Side-chain choices for a minibinder against an HTH cro/C1-type domain-containing protein

The surface this binder covers lies in the C-terminal half of its target, an HTH cro/C1-type domain-containing protein. It combines β-strands, whose edges offer backbone hydrogen bonds, with helical stretches rich in nonpolar side chains. The binder has 79 residues and meets this surface with two strands, the loop between them and two helices. All structures and binding effects here are computed predictions, not experimental findings.

Target sequence: MISMNLKKLRYRNKYTQEEVADKIGVSRQAVAKWENGTTVPDINNCLSLSELYQVSLDDLVNYSDDREGIDIQPKGKHVFGLVKVGERGQIVIPKGARDIFKIYSGDKLLVLGDEAHGIALMKYDKLMNFAEAIYKAEECDE

Starting binder sequence: SPSDDELVVLVFPMHPKVKGKPPVTFDVLVILNKNKYKSESELIDAGYDLAKSYVGDGDDTEATEAAMKRVMDMVRRNQ

Each step makes one or more substitutions in the running best, which at the outset is the starting binder.

1. Is Val9Ile together with Phe12Leu a favourable change for binding the target? Prediction: neutral, and the running best stays. Both positions lie in the binder's first strand. Like valine, Ile9 rests against target Val83 and Pro94 and makes a backbone hydrogen bond with Phe80, but the bond with target Gly81 is lost. Leu12 settles against target Lys77, which phenylalanine only grazed, while binder Ile44 leaves target Val79. These small gains and losses may cancel.

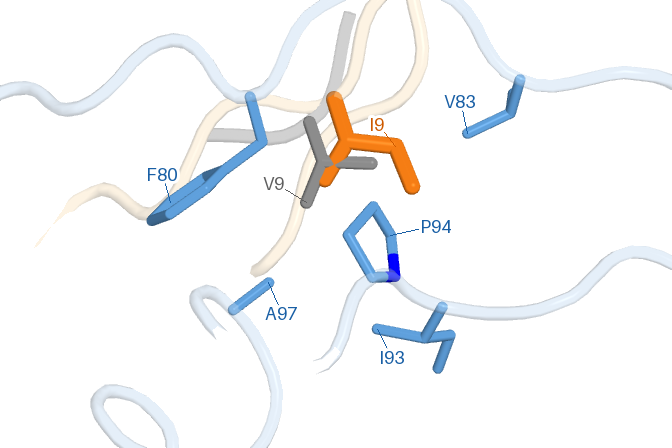
Val9Ile, with the old side chain in gray, the new one in orange, and target Phe80, Val83, Ile93, Pro94 and Ala97 in blue. Here and below, any dashes link polar atoms that lie close in one sampled model; only those that persist from model to model count as bonds in the text.

2. Does Val75Glu leave binding increased, decreased or unchanged? Prediction: essentially unchanged, so valine stays. In the binder's second helix, Val75 touches target Leu110. Glutamate instead hydrogen-bonds to target Tyr124 and lies against that residue and Met128. The binder shifts, bringing its Met74 to target Leu112 but giving up contacts with target Val79, Phe101 and Met122, which may offset the new bond.

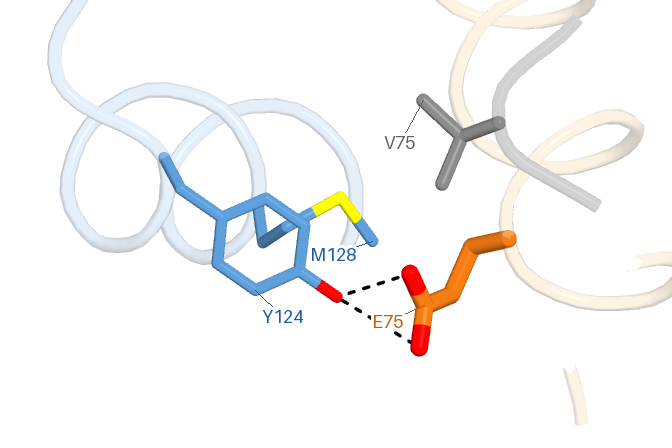
Val75Glu beside target Tyr124 and Met128, with the old binder laid onto the new pose.

3. Does Val11Gly improve complementarity at the interface? Prediction: yes, modelled binding improves greatly, and this becomes the running best. In the first strand, Val11 presses against target Phe80 and Ala97. Glycine gives up those contacts but keeps the backbone hydrogen bond to target His78. Binder Val9 and Leu29 now reach target Phe80, and Leu29 also meets target Ala97, although contacts with target Val79, Ile93 and Leu121 are lost elsewhere. A plausible reading is that the valine side chain props the two surfaces apart.

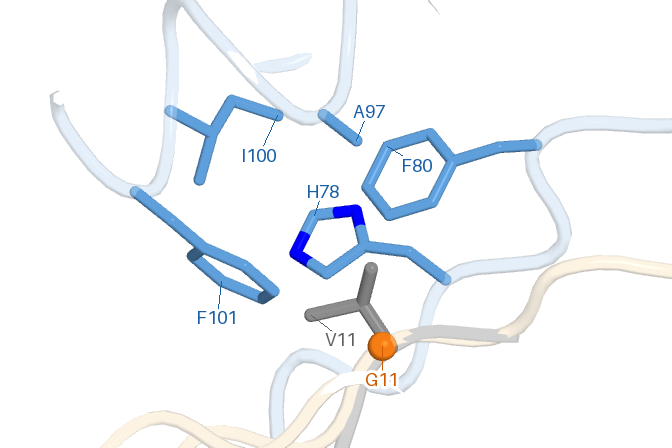
Val11Gly with target His78, Phe80, Ala97, Ile100 and Phe101.

4. Were the binder to carry Gly11Met, how would it fare against the running best? Prediction: likely far worse, so glycine stays. Methionine keeps the backbone bond and adds side-chain contacts with target His78, Phe80, Ile100 and Phe101. Yet binder Leu29 loses target Phe80 and Ala97, and the contacts lost elsewhere in step 3 return. As with valine, a side chain here seems to obstruct the better arrangement, however much it touches.

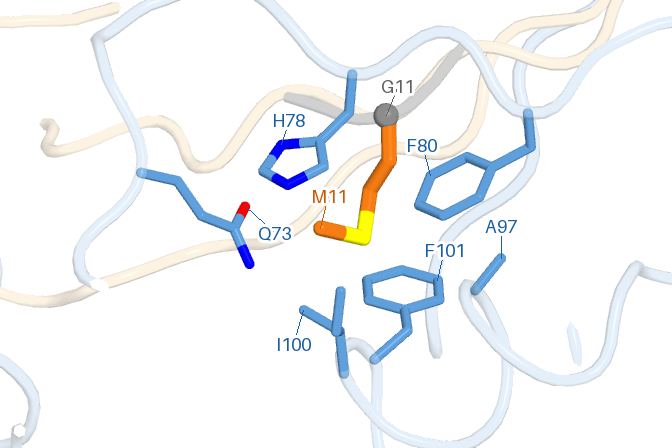
Gly11Met among target Gln73, His78, Phe80, Ala97, Ile100 and Phe101, with the old binder laid onto the new pose.

5. Would you call Val9Met with Val75Phe a favourable change for binding? Prediction: neither favourable nor harmful, and neither is kept. Met9 retains valine's contacts and adds target Ile93, while Phe75 extends from target Leu110 to Tyr124 and Met128. Binder Tyr54 gains target Met122, and binder Leu29 loses target Ala97. The larger side chains touch more of the target without evident benefit.

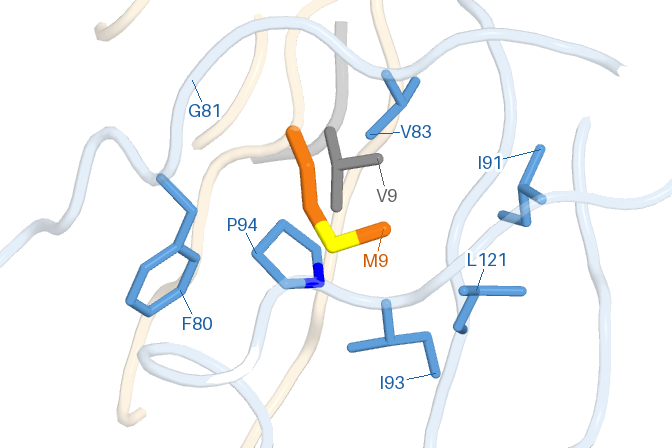
Val9Met with target Phe80, Gly81, Val83, Ile91, Ile93, Pro94 and Leu121.

6. How should we classify the effect of Val9Leu with Phe26Ile on binding? Prediction: increased, and both pass into the running best. Leu9 keeps the backbone bonds to target Phe80 and Gly81 and stays against Phe80 and Pro94, but leaves Val83. In the second strand, Phe26 spans target Met122, Lys126, Leu127 and Phe130, whereas isoleucine meets only Phe130. Binder Val8 gains target Gly81, and binder Leu29 trades target Ala97 for Ile93. The strands may sit more comfortably, but neither substitution can be credited alone.

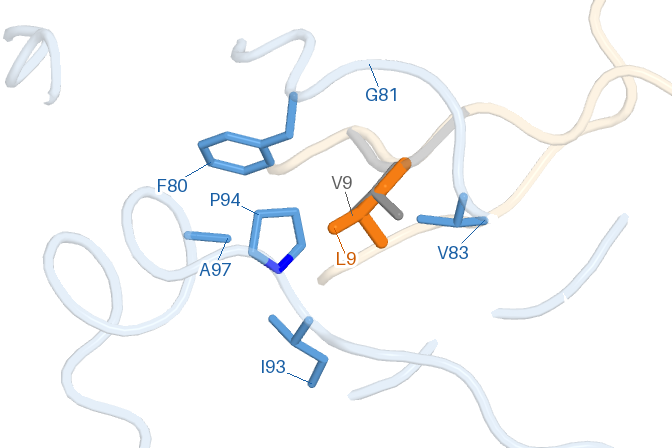
Val9Leu with target Phe80, Gly81, Val83, Ile93, Pro94 and Ala97.

7. Does Glu65Ile make for a better fit with the target? Prediction: no, binding is expected to stay about the same, and glutamate remains. In the second helix, Glu65 only brushes target Ile134, while isoleucine makes a full nonpolar contact with it. That contact apparently adds little.

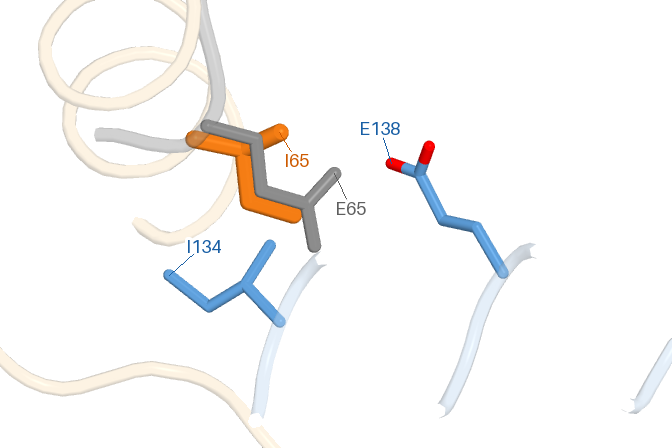
Glu65Ile with target Ile134 and Glu138.

8. How would a binder carrying Asp27Met and Ile44Tyr compare with the running best? Prediction: likely worse, so both are dropped. Position 27, in the second strand, still meets target Phe101, and position 44, in the first helix, still meets target Lys77 and Val79. However, binder Val8 leaves target Gly81, and binder Thr25 loses its backbone hydrogen bond to target Lys126. These indirect losses may explain the result, though either substitution could be responsible.

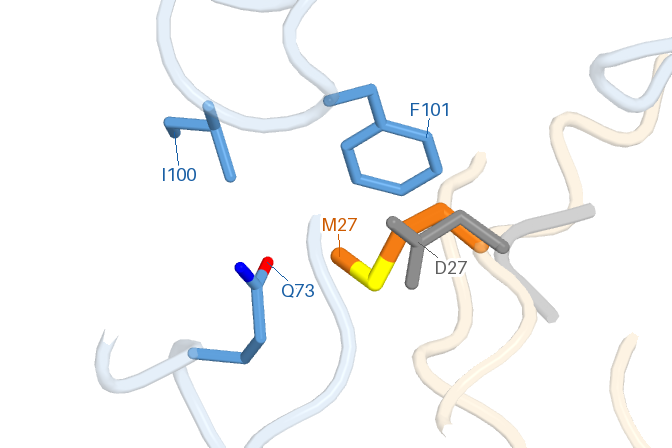
Asp27Met with target Gln73, Ile100 and Phe101.

9. Could you say whether Lys69Arg with Met72Leu favours binding? Prediction: neutral, leaving the running best as it is. Both sit in the second helix. Arginine, like lysine, only skims target Tyr135, and leucine covers the same target Met128, Ala131 and Tyr135 as methionine. Similar chemistry and matching contacts fit the similar outcome.

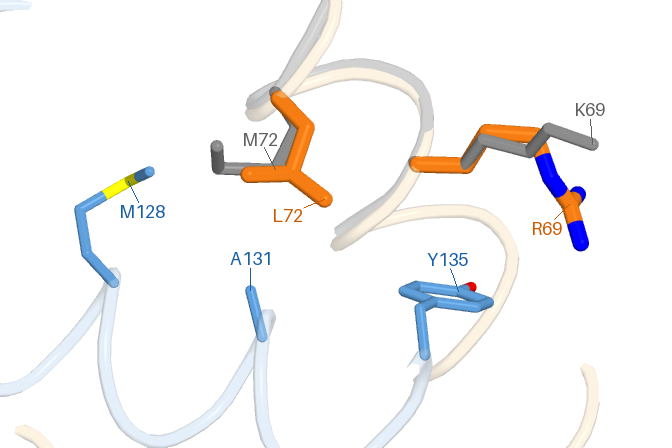
Met72Leu and Lys69Arg near target Met128, Ala131 and Tyr135, with the old binder laid onto the new pose.

10. With Arg76Leu, does binding rise, fall or hold steady? Prediction: it holds roughly steady, and arginine stays. Near the end of the second helix, binder Arg76 just reaches target Tyr135, while leucine makes no lasting contact. There seems to be little here to lose.

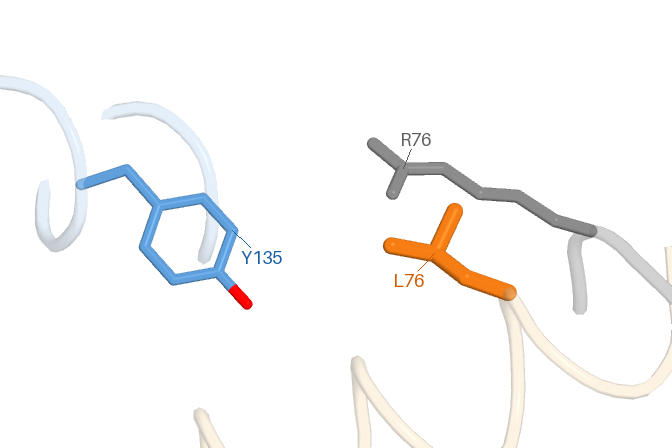
Arg76Leu with target Tyr135.

11. Does Ile31Ser improve complementarity with the target? Prediction: no, modelled binding worsens, so isoleucine stays. Both residues form the second strand's backbone hydrogen bond with target Ile119, so the contacts do not explain the difference. Serine is smaller, more polar and less inclined to form a strand, and may support this segment less well.

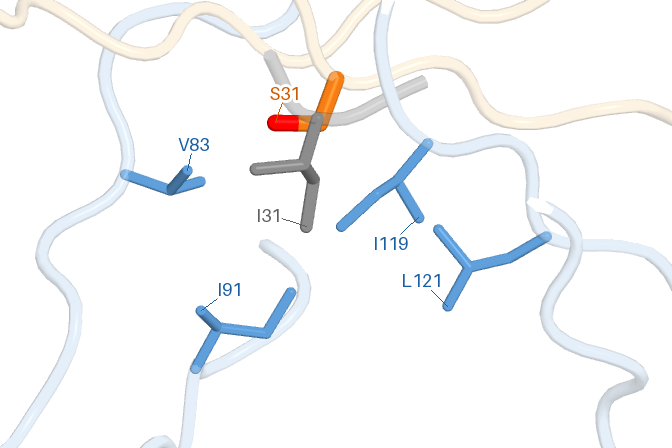
Ile31Ser with target Val83, Ile91, Ile119 and Leu121.

12. Were the binder to carry Thr61Ser, how would it fare? Prediction: likely on par with the running best, which is retained. Neither residue at this second-helix position keeps contact with the target, so removing a methyl group probably matters little to the interface.

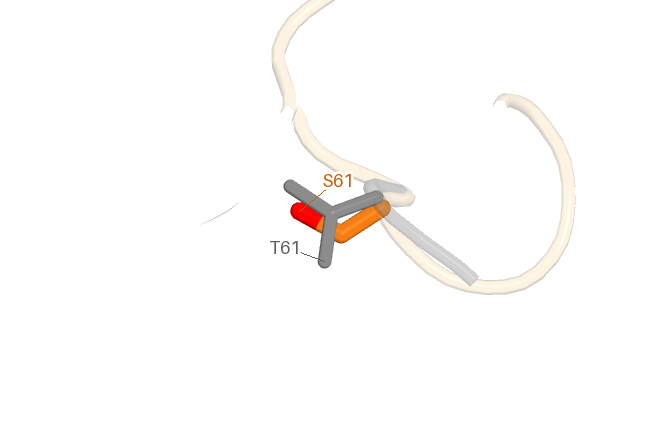
Thr61Ser, with no target residue close enough to be drawn.

13. Is the pairing of Asp27Ile and Met72Leu favourable for binding? Prediction: no, unfavourable, and neither is kept. Ile27 remains against target Phe101, while Leu72 keeps target Met128 and Tyr135 but loses Ala131. Binder Val75 gains target Met128, and binder Leu29 loses target Phe80. Since Met72Leu is tolerated in step 9 and step 8 also replaces Asp27, suspicion falls on position 27, although no variant isolates it.

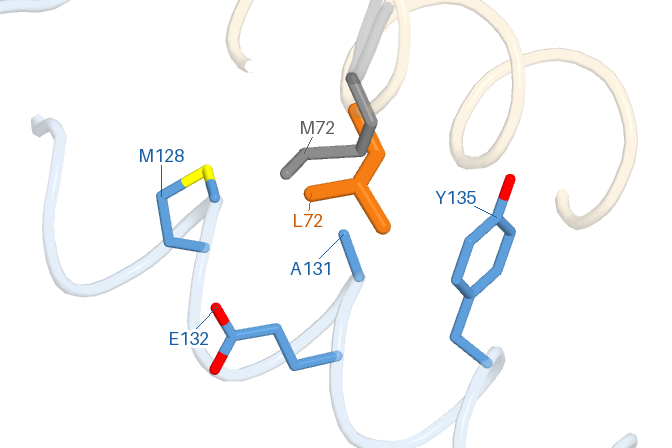
Met72Leu with target Met128, Ala131, Glu132 and Tyr135.

14. Is binding increased, decreased or unchanged by Leu9Phe? Prediction: decreased, so leucine stays. The backbone bonds and the contact with target Pro94 survive, but the ring reaches target Val83, Ile91 and Ile93 in place of Phe80. Binder Leu7 also comes against target Val83. The rigid ring may be too bulky to sit beside target Phe80 as leucine does.

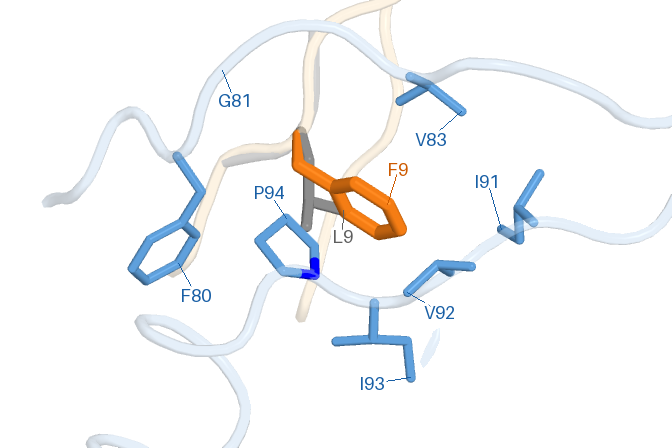
Leu9Phe among target Phe80, Gly81, Val83, Ile91, Val92, Ile93 and Pro94, with the old binder laid onto the new pose.

15. Do Leu9His and Ile31Glu together improve the fit at the interface? Prediction: no, computed binding worsens greatly, and both are dropped. Both positions keep their backbone bonds, and His9 touches target Val83 as well as Phe80 and Pro94. Binder Leu50 gains target Asp114, while binder Val8 loses target Gly81. Such modest changes hardly explain so large a loss. The cost of placing polar and charged groups against a nonpolar surface might, though each substitution's share is unknown.

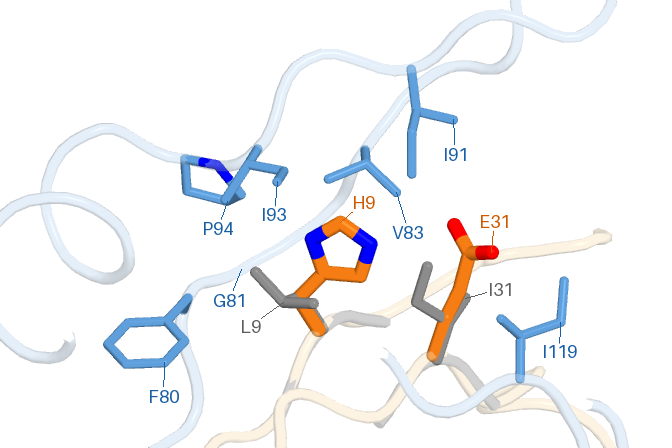
Leu9His and Ile31Glu with target Phe80, Gly81, Val83, Ile91, Ile93, Pro94 and Ile119.

16. How would Lys69Arg on its own fare relative to the running best? Prediction: likely on par, and lysine stays. Where lysine only grazes target Tyr135, arginine forms a salt bridge with target Glu138. Binder Lys21 and Val75 also gain target Ala137 and Met128, respectively. Salt bridges open to water often yield little, which may be the case here.

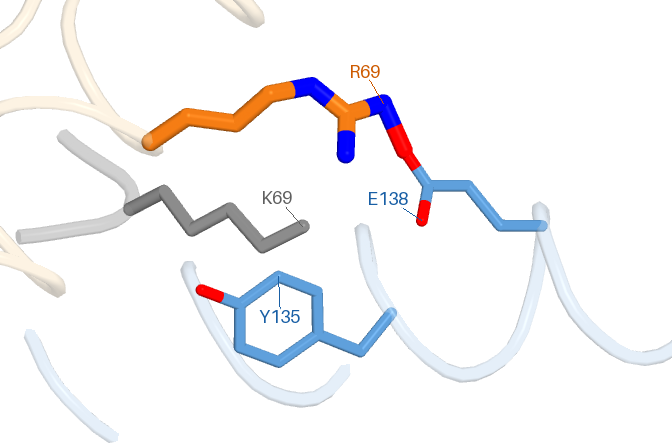
Lys69Arg with target Tyr135 and Glu138.

17. Would Glu40Lys be a favourable change for binding? Prediction: neutral, so glutamate stays. In the first helix, Glu40 lightly touches target Val79, and lysine makes similarly faint contact with target Asp71, Gln73 and Val79. The position seems too peripheral for a charge reversal to matter.

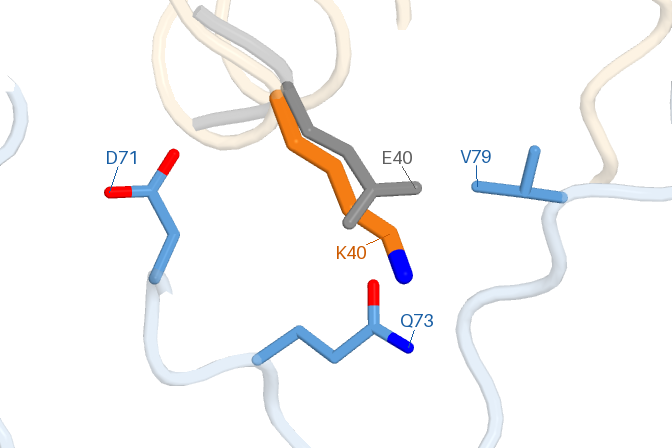
Glu40Lys near target Asp71, Gln73 and Val79, with the old binder laid onto the new pose.

The best design of the series is the one from step 6, carrying Val9Leu, Val11Gly and Phe26Ile. It is predicted to bind far better than the start, and its interface is modelled with confidence.

Final binder sequence: SPSDDELVLLGFPMHPKVKGKPPVTIDVLVILNKNKYKSESELIDAGYDLAKSYVGDGDDTEATEAAMKRVMDMVRRNQ

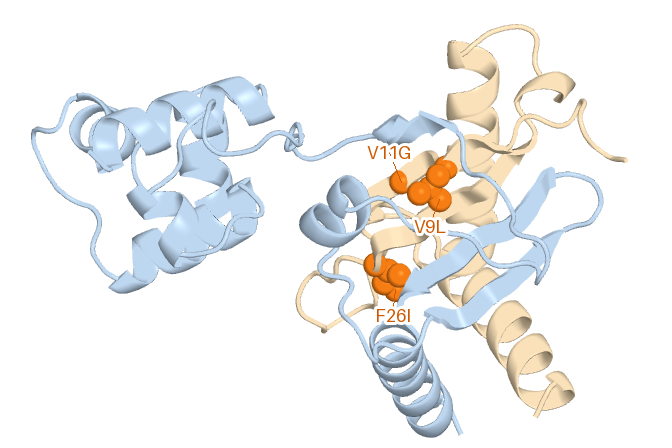
The whole final complex, with the target in pale blue, the binder in pale orange and the side chains that differ from the start as orange spheres.

What, then, does this target want from a binder? The predictions favour two strands that pair with its backbone: binder positions 7, 9 and 11 with the target stretch from His78 to Val83, and positions 29 and 31 with target Leu121 and Ile119. Nonpolar contacts surround these bonds. Binder Leu29 meets target Phe80, Ile93, Phe101 and Leu121, and binder Tyr54 meets target Leu112 and Ala120. The binder's loop, Ile26, Met68 and Met72 cover the target helix around Phe130.

The clearest predicted preference is for glycine at binder position 11, over both valine and methionine. The predictions also favour Leu9 and Ile26 as a pair, isoleucine at 31 and, less certainly, aspartate at 27. They disfavour phenylalanine at 9, serine at 31, and histidine at 9 combined with glutamate at 31. Extra contacts from the second helix bring no clear predicted gain, so the close fit of the strands deserves attention first.